# Mutating a minibinder against a polymerase beta nucleotidyltransferase domain-containing protein

The target is a polymerase beta nucleotidyltransferase domain-containing protein from Gammaproteobacteria.

Target sequence: MVSSELLIQKIRQLIPEAKLIYLFGPQADGSATASSDIDIAVLLDKKMDPVARFDLEQTLAIELNQDVDLVDLLMASTVLQNQVIINGELLFGSENEQTKFEMQIMSIYQHLNEERADILQHFIQQGRPIDPKLI

Starting minibinder: SLSEEERELLELMEEDFEFFLKIFEKYYEKAKKSGDEAMMEKLINKFESFVSTNQKQFDWLLENQ

Predicted starting complex, target first:
């Protein structure tokens, strides 16, 4: 529905500091309808202020005349990060920046797994449940 | 007889591995096509480390059930 060139133009005007811009969701996989949201994920050097992210999302929606879901990749869940990396399309950014980010996310999965393995080991060895807040 | 907490942790560890594998496969195929042996070796080492961690936990659970 919306052209990639228009998406890149508007996003870069509003978020010139974005290092990577992905399109994901229905617009990326070709299943989009006229009423589908535009799902955009961006990588910056640091997390967006949540109020600023909301304001940018609304501004993009007005300029594109379509609902927009703007995701800050530094704040996204591991599930959402994986969906963007695997099923999304890179609209803007260098190959070097993309590789660096995506390899970093892969390493985070390994790190999470090691932490969870350690928790499980402690839990079983002591025979007592771990505080649910730590899981 | 796994507790609910133990089962939940194991499910999260399985998710970790599935997500790791999706990115691993993406970059392994890219490295293979470009002949980037250094990257292929780096990826294989990460994969082997991940599998070793999960295998130790699985073996321990089977032996202590």
């Amino acid at each position: 529905m919306v052209s990639s060139e228009l998406l890149i133009q508007k996003i870069r005007q509003l978020i010139p500091e974005a290092k990577l811009i992905y399109l994901f969701g229905p617009q990326a996989d070709g299943s989009a309808t006229a009423s589908s949201d535009i799902d955009i994920a961006v990588l910056l050097d640091k997390k967006m202020d949540p109020v600023a992210r909301f304001d940018l999302e609304q501004t993009l929606a007005i300029e594109l005349n379509q609902d927009v879901d703007l995701v800050d990749l530094l704040m996204a869940s591991t599930v959402l990060q994986n969906q963007v990396i695997i099923n999304g399309e890179l609209l803007f950014g260098s190959e070097n920046e993309q590789t660096k980010f995506e390899m970093q996310i892969m390493s985070i999965y390994q790190h999470l797994n090691e932490e969870r393995a350690d928790i499980l080991q402690h839990f079983i060895q002591q025979g007592r449940p771990i505080d649910p807040k730590l899981i | 007889s796994l507790s609910e907490e133990e089962r939940e942790l194991l499910e999260l560890m399985e998710e970790d591995f599935e997500f790791f594998l999706k990115i691993f496969e993406k970059y392994y195929e890219k490295a293979k096509k470009s002949g980037d042996e250094a990257m292929m070796e780096k990826l294989i080492n990460k994969f082997e480390s991940f599998v070793s961690t999960n295998q130790k936990q699985f073996d321990w659970l089977l032996e202590n059930q």

All structures and outcomes here are computed predictions, and none has been tested experimentally.

## Step 1

Mutating binder Leu10 to Trp, Met13 to Ile and Lys26 to Glu greatly reduces predicted engagement relative to the incumbent, the best design so far. The variant has no reliable pose, so the starting design stays. Leu10 originally rests against target Leu120, and Met13 against target Asn113, Arg116 and Ala117. Lys26 hydrogen-bonds to the backbone of target Ile85 and forms a salt bridge with target Glu102. Reversing its charge probably introduces repulsion, although the other mutations may contribute.

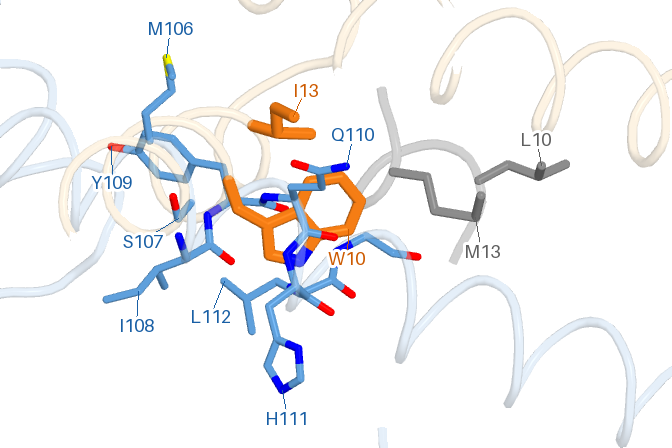
Met13 to Ile and Leu10 to Trp are laid onto the earlier design's pose, with old side chains gray, new ones orange and target residues Met106 to Asn113 blue. Dashes in these pictures mark polar contacts in a single prediction; some don't hold up in repeat predictions, and the text doesn't count them.

## Step 2

When Glu6 goes to Ala, Ile23 to Val and Phe50 to Met, binding should remain about the same, and the incumbent is kept. Ala6 only grazes target Leu120 and Ile130, whereas Glu6 meets target Leu120, Phe123 and Ile124. Ile23 lies among target Ile85, Ile105, Met106 and Tyr109, of which Val23 keeps only Met106. Met50 preserves the contacts with target Gln110 and Asn113. Some trimming at positions 6 and 23 thus appears tolerable.

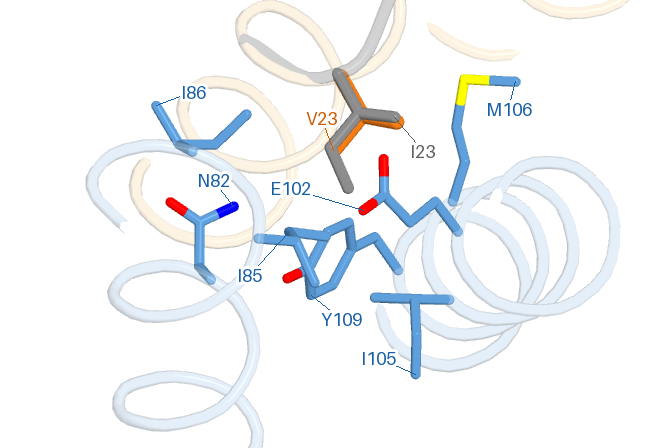
Ile23 to Val is shown with target Ile85, Ile105, Met106 and Tyr109.

## Step 3

For Leu12 to Tyr with Ile23 to Phe, the prediction is much worse. No dependable complex emerges, and both are dropped. In the incumbent, Leu12 lies against target Arg116 and Ile23 occupies the hydrophobic patch around target Met106. A rigid ring may crowd a site that accepts the smaller valine, but the effect of Tyr12 cannot be separated out.

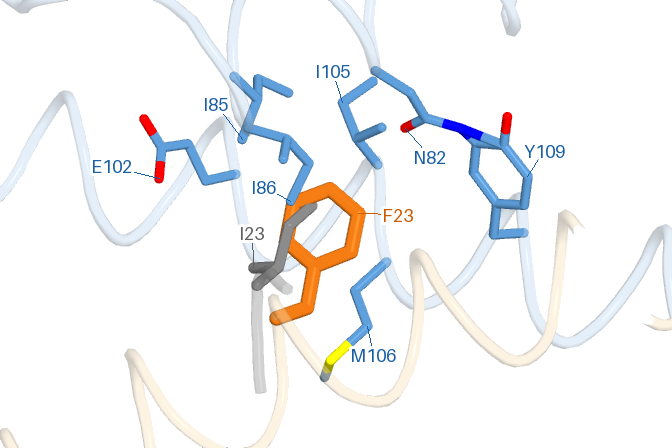
Ile23 to Phe is shown among target Ile85, Ile86, Ile105, Met106 and Tyr109.

## Step 4

Changing Glu5 to Val, Glu6 to Asp and Ser49 to Pro sharply lowers predicted engagement, leaving the placement uncertain and the incumbent in place. The glutamates originally contact the region around target Phe123, and Ser49 hydrogen-bonds to target Gln110. Proline removes that hydroxyl and lacks the backbone NH a helix needs, so distortion of the binder's second helix is a plausible cause.

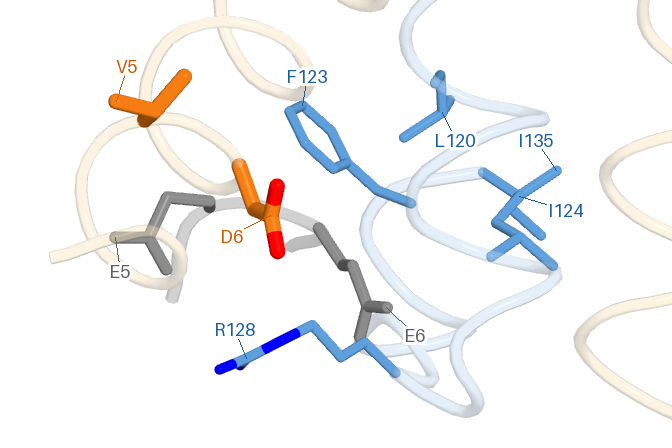
Glu6 to Asp and Glu5 to Val are shown near target Leu120, Phe123, Ile124 and Ile135.

## Step 5

With Glu6 to Gln, Leu10 to Gly and Lys30 to Phe, binding should weaken greatly. The variant cannot be placed with confidence and is discarded. Gln6 is close in size to the glutamate beside target Phe123. Gly10, however, removes the side chain that meets target Leu120 and may loosen the first helix, while Phe30 cannot keep the salt bridge to target Glu95.

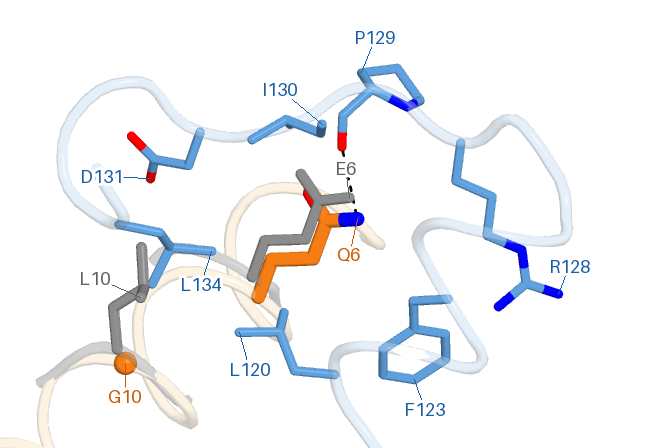
Glu6 to Gln and Leu10 to Gly are shown near target Leu120, Phe123 and Ile130.

## Step 6

Leu9 to Ile, Tyr27 to Phe and Lys30 to Arg are together predicted to be far worse, with no credible pose, and none is kept. Leu9 normally sits against target Arg116 and Leu120, and Lys30 pairs with target Glu95. Tyr27 contacts target Thr99, Glu102 and Met103 and hydrogen-bonds to Glu102, a bond phenylalanine cannot make. All these mutations are conservative, and the contacts do not explain so large a loss.

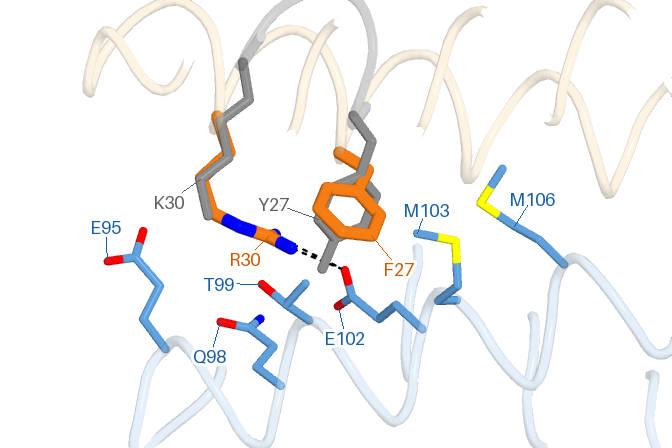
Tyr27 to Phe and Lys30 to Arg are shown with target Glu95, Thr99, Glu102 and Met103.

## Step 7

Mutating Tyr27 to Leu and Lys46 to Arg improves predicted engagement, and this variant becomes the incumbent. Leu27 stays against target Glu102 but gives up the hydrogen bond, which suggests that its loss alone does not account for step 6. Arg46 keeps the lysine's hydrogen bond to target Ser107, contacts target Met103 in place of Met106, and bonds to the Met103 backbone. Arginine's reach and additional donors plausibly suit this site, though neither mutation is tested alone.

Nearby, binder Ile23, Phe24 and Lys30 gain packing with target Glu102, Met106 and Glu95, respectively, while binder Leu43 loses target Met103.

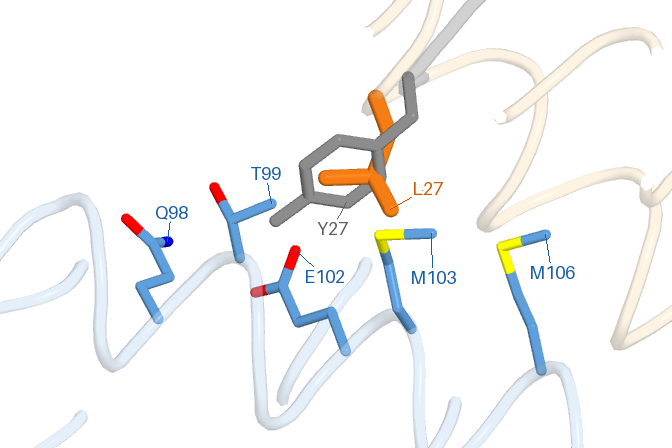
Tyr27 to Leu is shown beside target Thr99, Glu102 and Met103.

## Step 8

When Met13 goes to Leu, Ile23 to Leu and Phe50 to Tyr, binding should fall steeply. No trustworthy pose results, and the step 7 design stays. There, Met13 lies against target Arg116 and Ala117, Phe50 against target Gln110 and Asn113, and Ile23 in the patch around target Ile85 and Met106. Leucine branches farther from the backbone than isoleucine or valine and may fit that patch poorly, but the cause is unresolved.

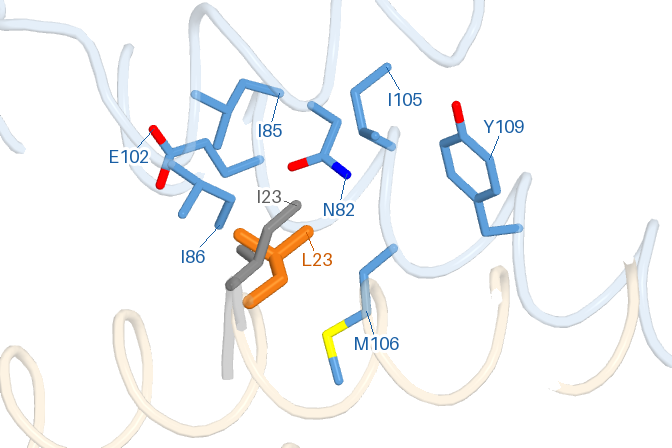
Ile23 to Leu is shown among target Ile85, Ile86, Glu102, Ile105, Met106 and Tyr109.

## Step 9

The forecast for Glu5 to Lys with Lys22 to Trp is much worse. The binding mode is undefined, and both are rejected. Glu5 has no persistent target contact in this incumbent, while Lys22 leans on target Ile86. A bulky indole may fit there less well than a flexible chain, though the charge reversal at position 5 could also matter.

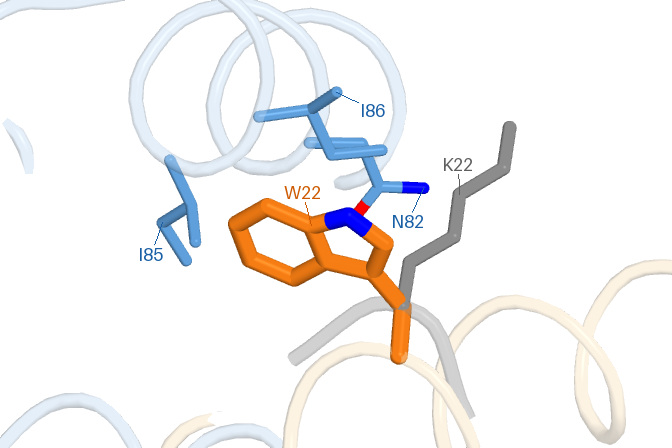
Lys22 to Trp is shown near target Asn82, Ile85 and Ile86.

## Step 10

Changing Phe50 to Tyr, Trp60 to Leu and Leu61 to Ile raises predicted engagement, and all are carried into a new incumbent. Tyr50 retains target Gln110 and Asn113, adds Tyr109, and forms a backbone hydrogen bond with Asn113. Tyrosine here is therefore unlikely to be the sole cause of the loss in step 8. Trp60 contacts target Gln121, Ile124 and Gln125, whereas Leu60 meets Leu120 and Gln121. Ile61 settles against target Leu120, which Leu61 only brushes.

Binder Glu5 and Glu8 gain target Pro132, and Asp16 gains target Tyr109. Binder Glu6 and Leu10 lose target Leu120, and Leu12 loses its firm contact with target Arg116. The second helix appears to take over part of the Leu120 surface from the first, but the benefit cannot be assigned to one mutation.

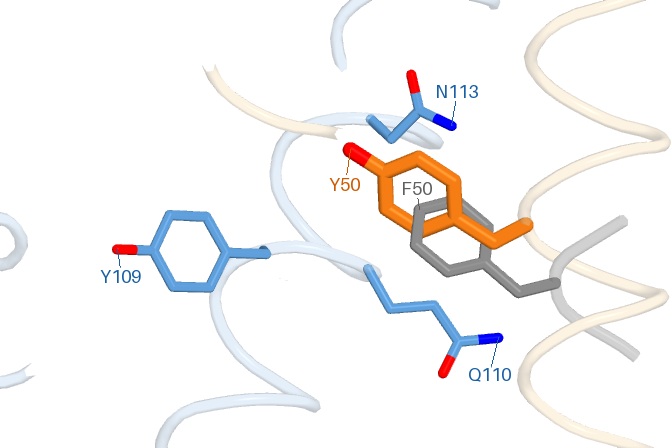
Phe50 to Tyr is shown with target Tyr109, Gln110 and Asn113.

## Step 11

With Lys30 to Asn, Tyr50 to Thr and Asn54 to Leu, binding should weaken greatly, so the incumbent stands. Asn30 loses steady contact with target Glu95. Thr50 only skims target Gln110, giving up Tyr109 and Asn113, and Leu54 cannot reproduce the side-chain hydrogen bond to target Asn113. The first helix also shifts its contacts, gaining target Arg116, Ile119 and Leu120 but losing Pro132 and the Asp16 contact with Tyr109. Reduced bulk and hydrogen bonding around target Asn113 are a likely part of the decline.

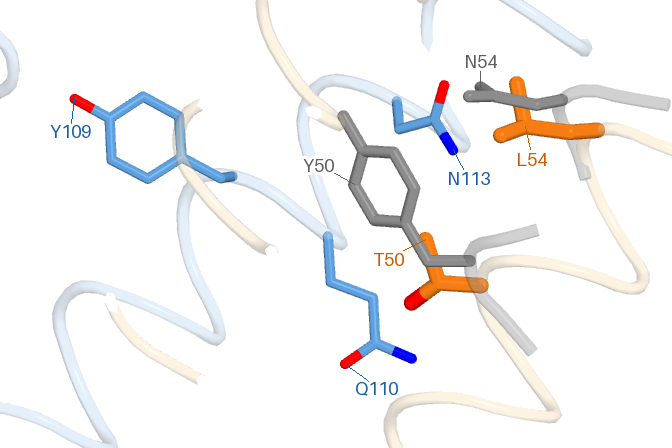
Tyr50 to Thr and Asn54 to Leu are shown with target Tyr109, Gln110 and Asn113.

## Step 12

Leu12 to Val, Phe24 to Ile and Leu43 to Val are predicted to be far worse, yield no reliable complex, and are dropped. Leu12 and Phe24 make only marginal target contacts in the incumbent, but Leu43 rests on target Met103 and Met106. Each replacement is smaller and beta-branched, which may thin the packing over these methionines or destabilize the binder's helices.

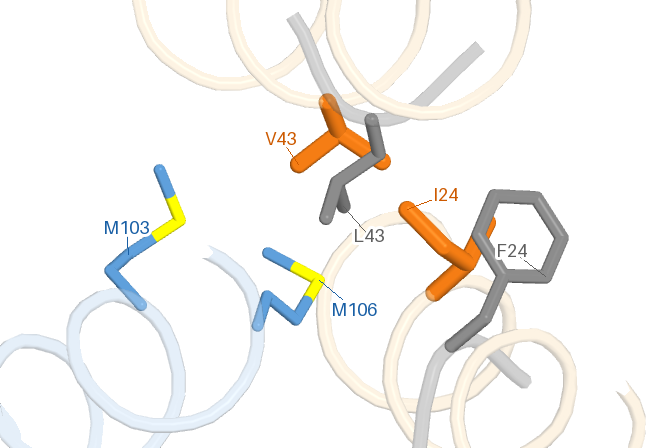
Leu43 to Val and Phe24 to Ile are shown beside target Met103 and Met106.

## Step 13

Mutating Phe20 to Ala, Lys30 to Arg and Leu60 to Tyr sharply reduces predicted engagement. The pose is uncertain, and the incumbent remains. Alanine removes the ring that covers target Met106 and Tyr109, probably leaving a gap. Tyr60 adds bulk where leucine meets target Leu120 and Gln121, though the larger tryptophan is accommodated in earlier designs. Arg30 preserves the charge near target Glu95, and its contribution is unknown.

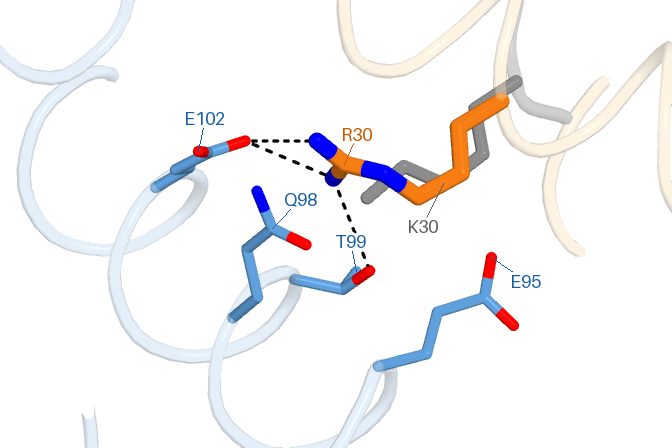
Lys30 to Arg is shown near target Glu95, Gln98, Thr99 and Glu102.

## Step 14

When Asn45 goes to Gly and Gln65 to Asn, binding should be essentially unchanged, and neither is adopted. Neither position holds a steady target contact before or after, which probably explains the tolerance, even of a glycine within the second helix.

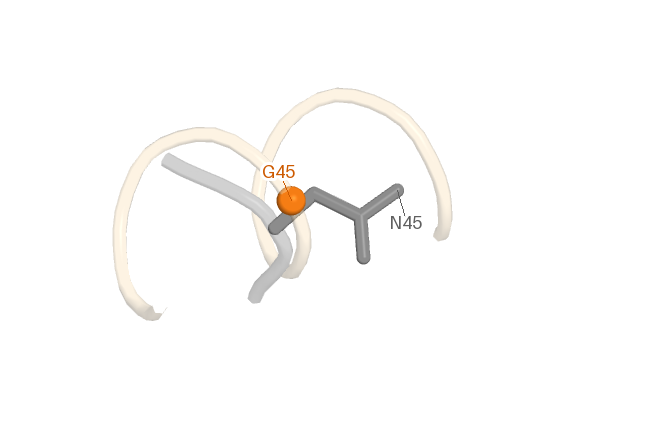
Asn45 to Gly is shown, with no target residue close enough to be drawn.

## Step 15

For Glu8 to Ala, Arg46 to Met and Ser49 to Asn, the prediction is neutral, and the incumbent is retained. Ala8 loses target Pro132. Met46 lies against target Met106 and Ser107 without arginine's hydrogen bond, and Asn49 exchanges the bond to target Gln110 for a faint contact. Binder Leu12 gains target Arg116 and Ile135, and Phe24 gains target Met106. Either the lost hydrogen bonds matter little or the new packing offsets them.

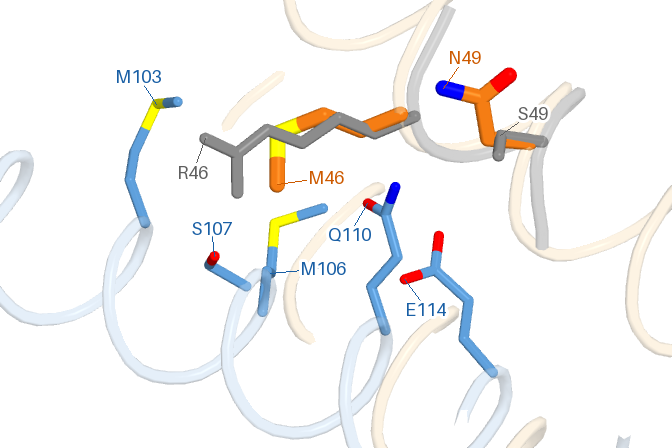
Arg46 to Met and Ser49 to Asn are shown with target Met103, Met106, Ser107 and Gln110.

## Step 16

Changing Phe20 to Leu, Lys22 to Pro and Lys56 to Tyr greatly lowers predicted engagement. No convincing pose remains, and all are discarded. Leu20 offers less surface for target Met106 and Tyr109, and Tyr56 replaces a lysine that hydrogen-bonds to target Gln121. Pro22 may kink the first helix where it passes target Ile86.

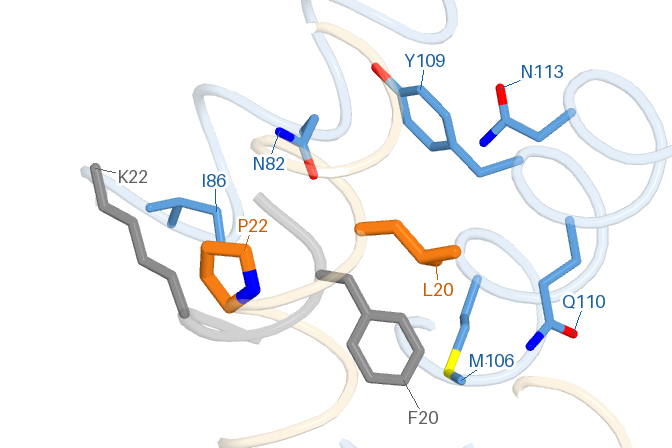
Phe20 to Leu and Lys22 to Pro are shown near target Asn82, Ile86, Met106 and Tyr109.

## Step 17

With Leu12 to Lys and Leu62 to Ala, binding should weaken, and the incumbent is kept. Position 62 has no lasting target contact in either form. Leu12 only grazes target Arg116 and Pro132, whereas Lys12 lies against Arg116, bringing like charges together. Binder Glu6 gains target Leu120 and Phe123, and Leu9 gains target Ile119. However, the Pro132 contacts disappear, as does the backbone hydrogen bond between binder Tyr50 and target Asn113. Charge repulsion or altered packing within the binder could underlie this shift.

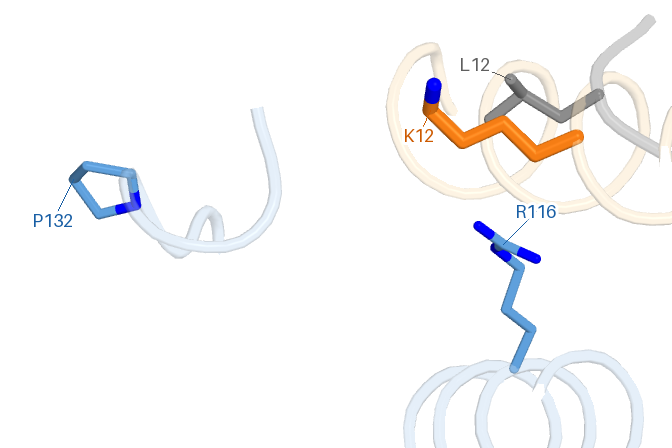
Leu12 to Lys is shown with target Arg116 and Pro132.

## Final design

The best design is the step 10 variant, carrying Tyr27 to Leu, Lys46 to Arg, Phe50 to Tyr, Trp60 to Leu and Leu61 to Ile. It is predicted to be far better than the start, and its interface is modelled with confidence.

Final sequence: SLSEEERELLELMEEDFEFFLKIFEKLYEKAKKSGDEAMMEKLINRFESYVSTNQKQFDLILENQ

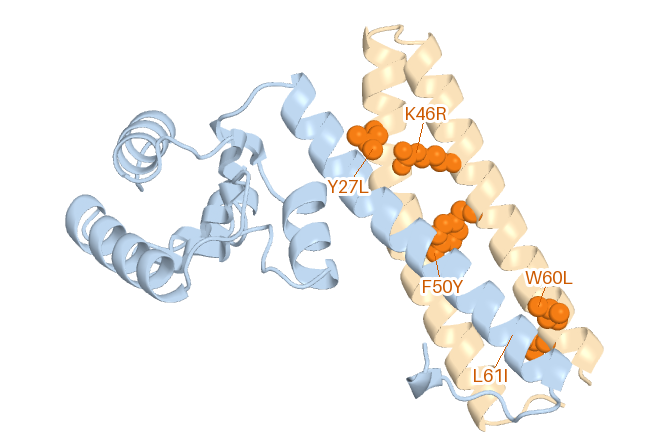
The final complex is shown with the target pale blue, the binder pale orange and the side chains that differ from the start as orange spheres.

## What the predictions favor

The predictions favor two intact helices that cover the target's exposed hydrophobic side chains. Binder Phe19 meets target Val79, Asn82 and Tyr109, while Phe20, Ile23, Leu27 and Leu43 cover the region around target Met103 and Met106. Position 23 appears to suit isoleucine or valine. Position 50 suits a large side chain against target Gln110 and Asn113, with tyrosine in the best design. Aliphatic residues at binder positions 9, 60 and 61 gather around target Leu120.

Polar partners complete the modelled interface. Binder Asp16 pairs with target Arg116, Lys26 with target Glu102, and Asn54 and Gln57 with target Asn113. Position 46 accepts a long side chain, either arginine or methionine, beside target Ser107.

The predictions argue against prolines within the helices, an acid at position 26, lysine at 12, and small residues at 20, 43 or 50. Every variant that replaces Lys22 or Lys30 also fares much worse. Because each step combines mutations, these preferences are inferences about individual positions.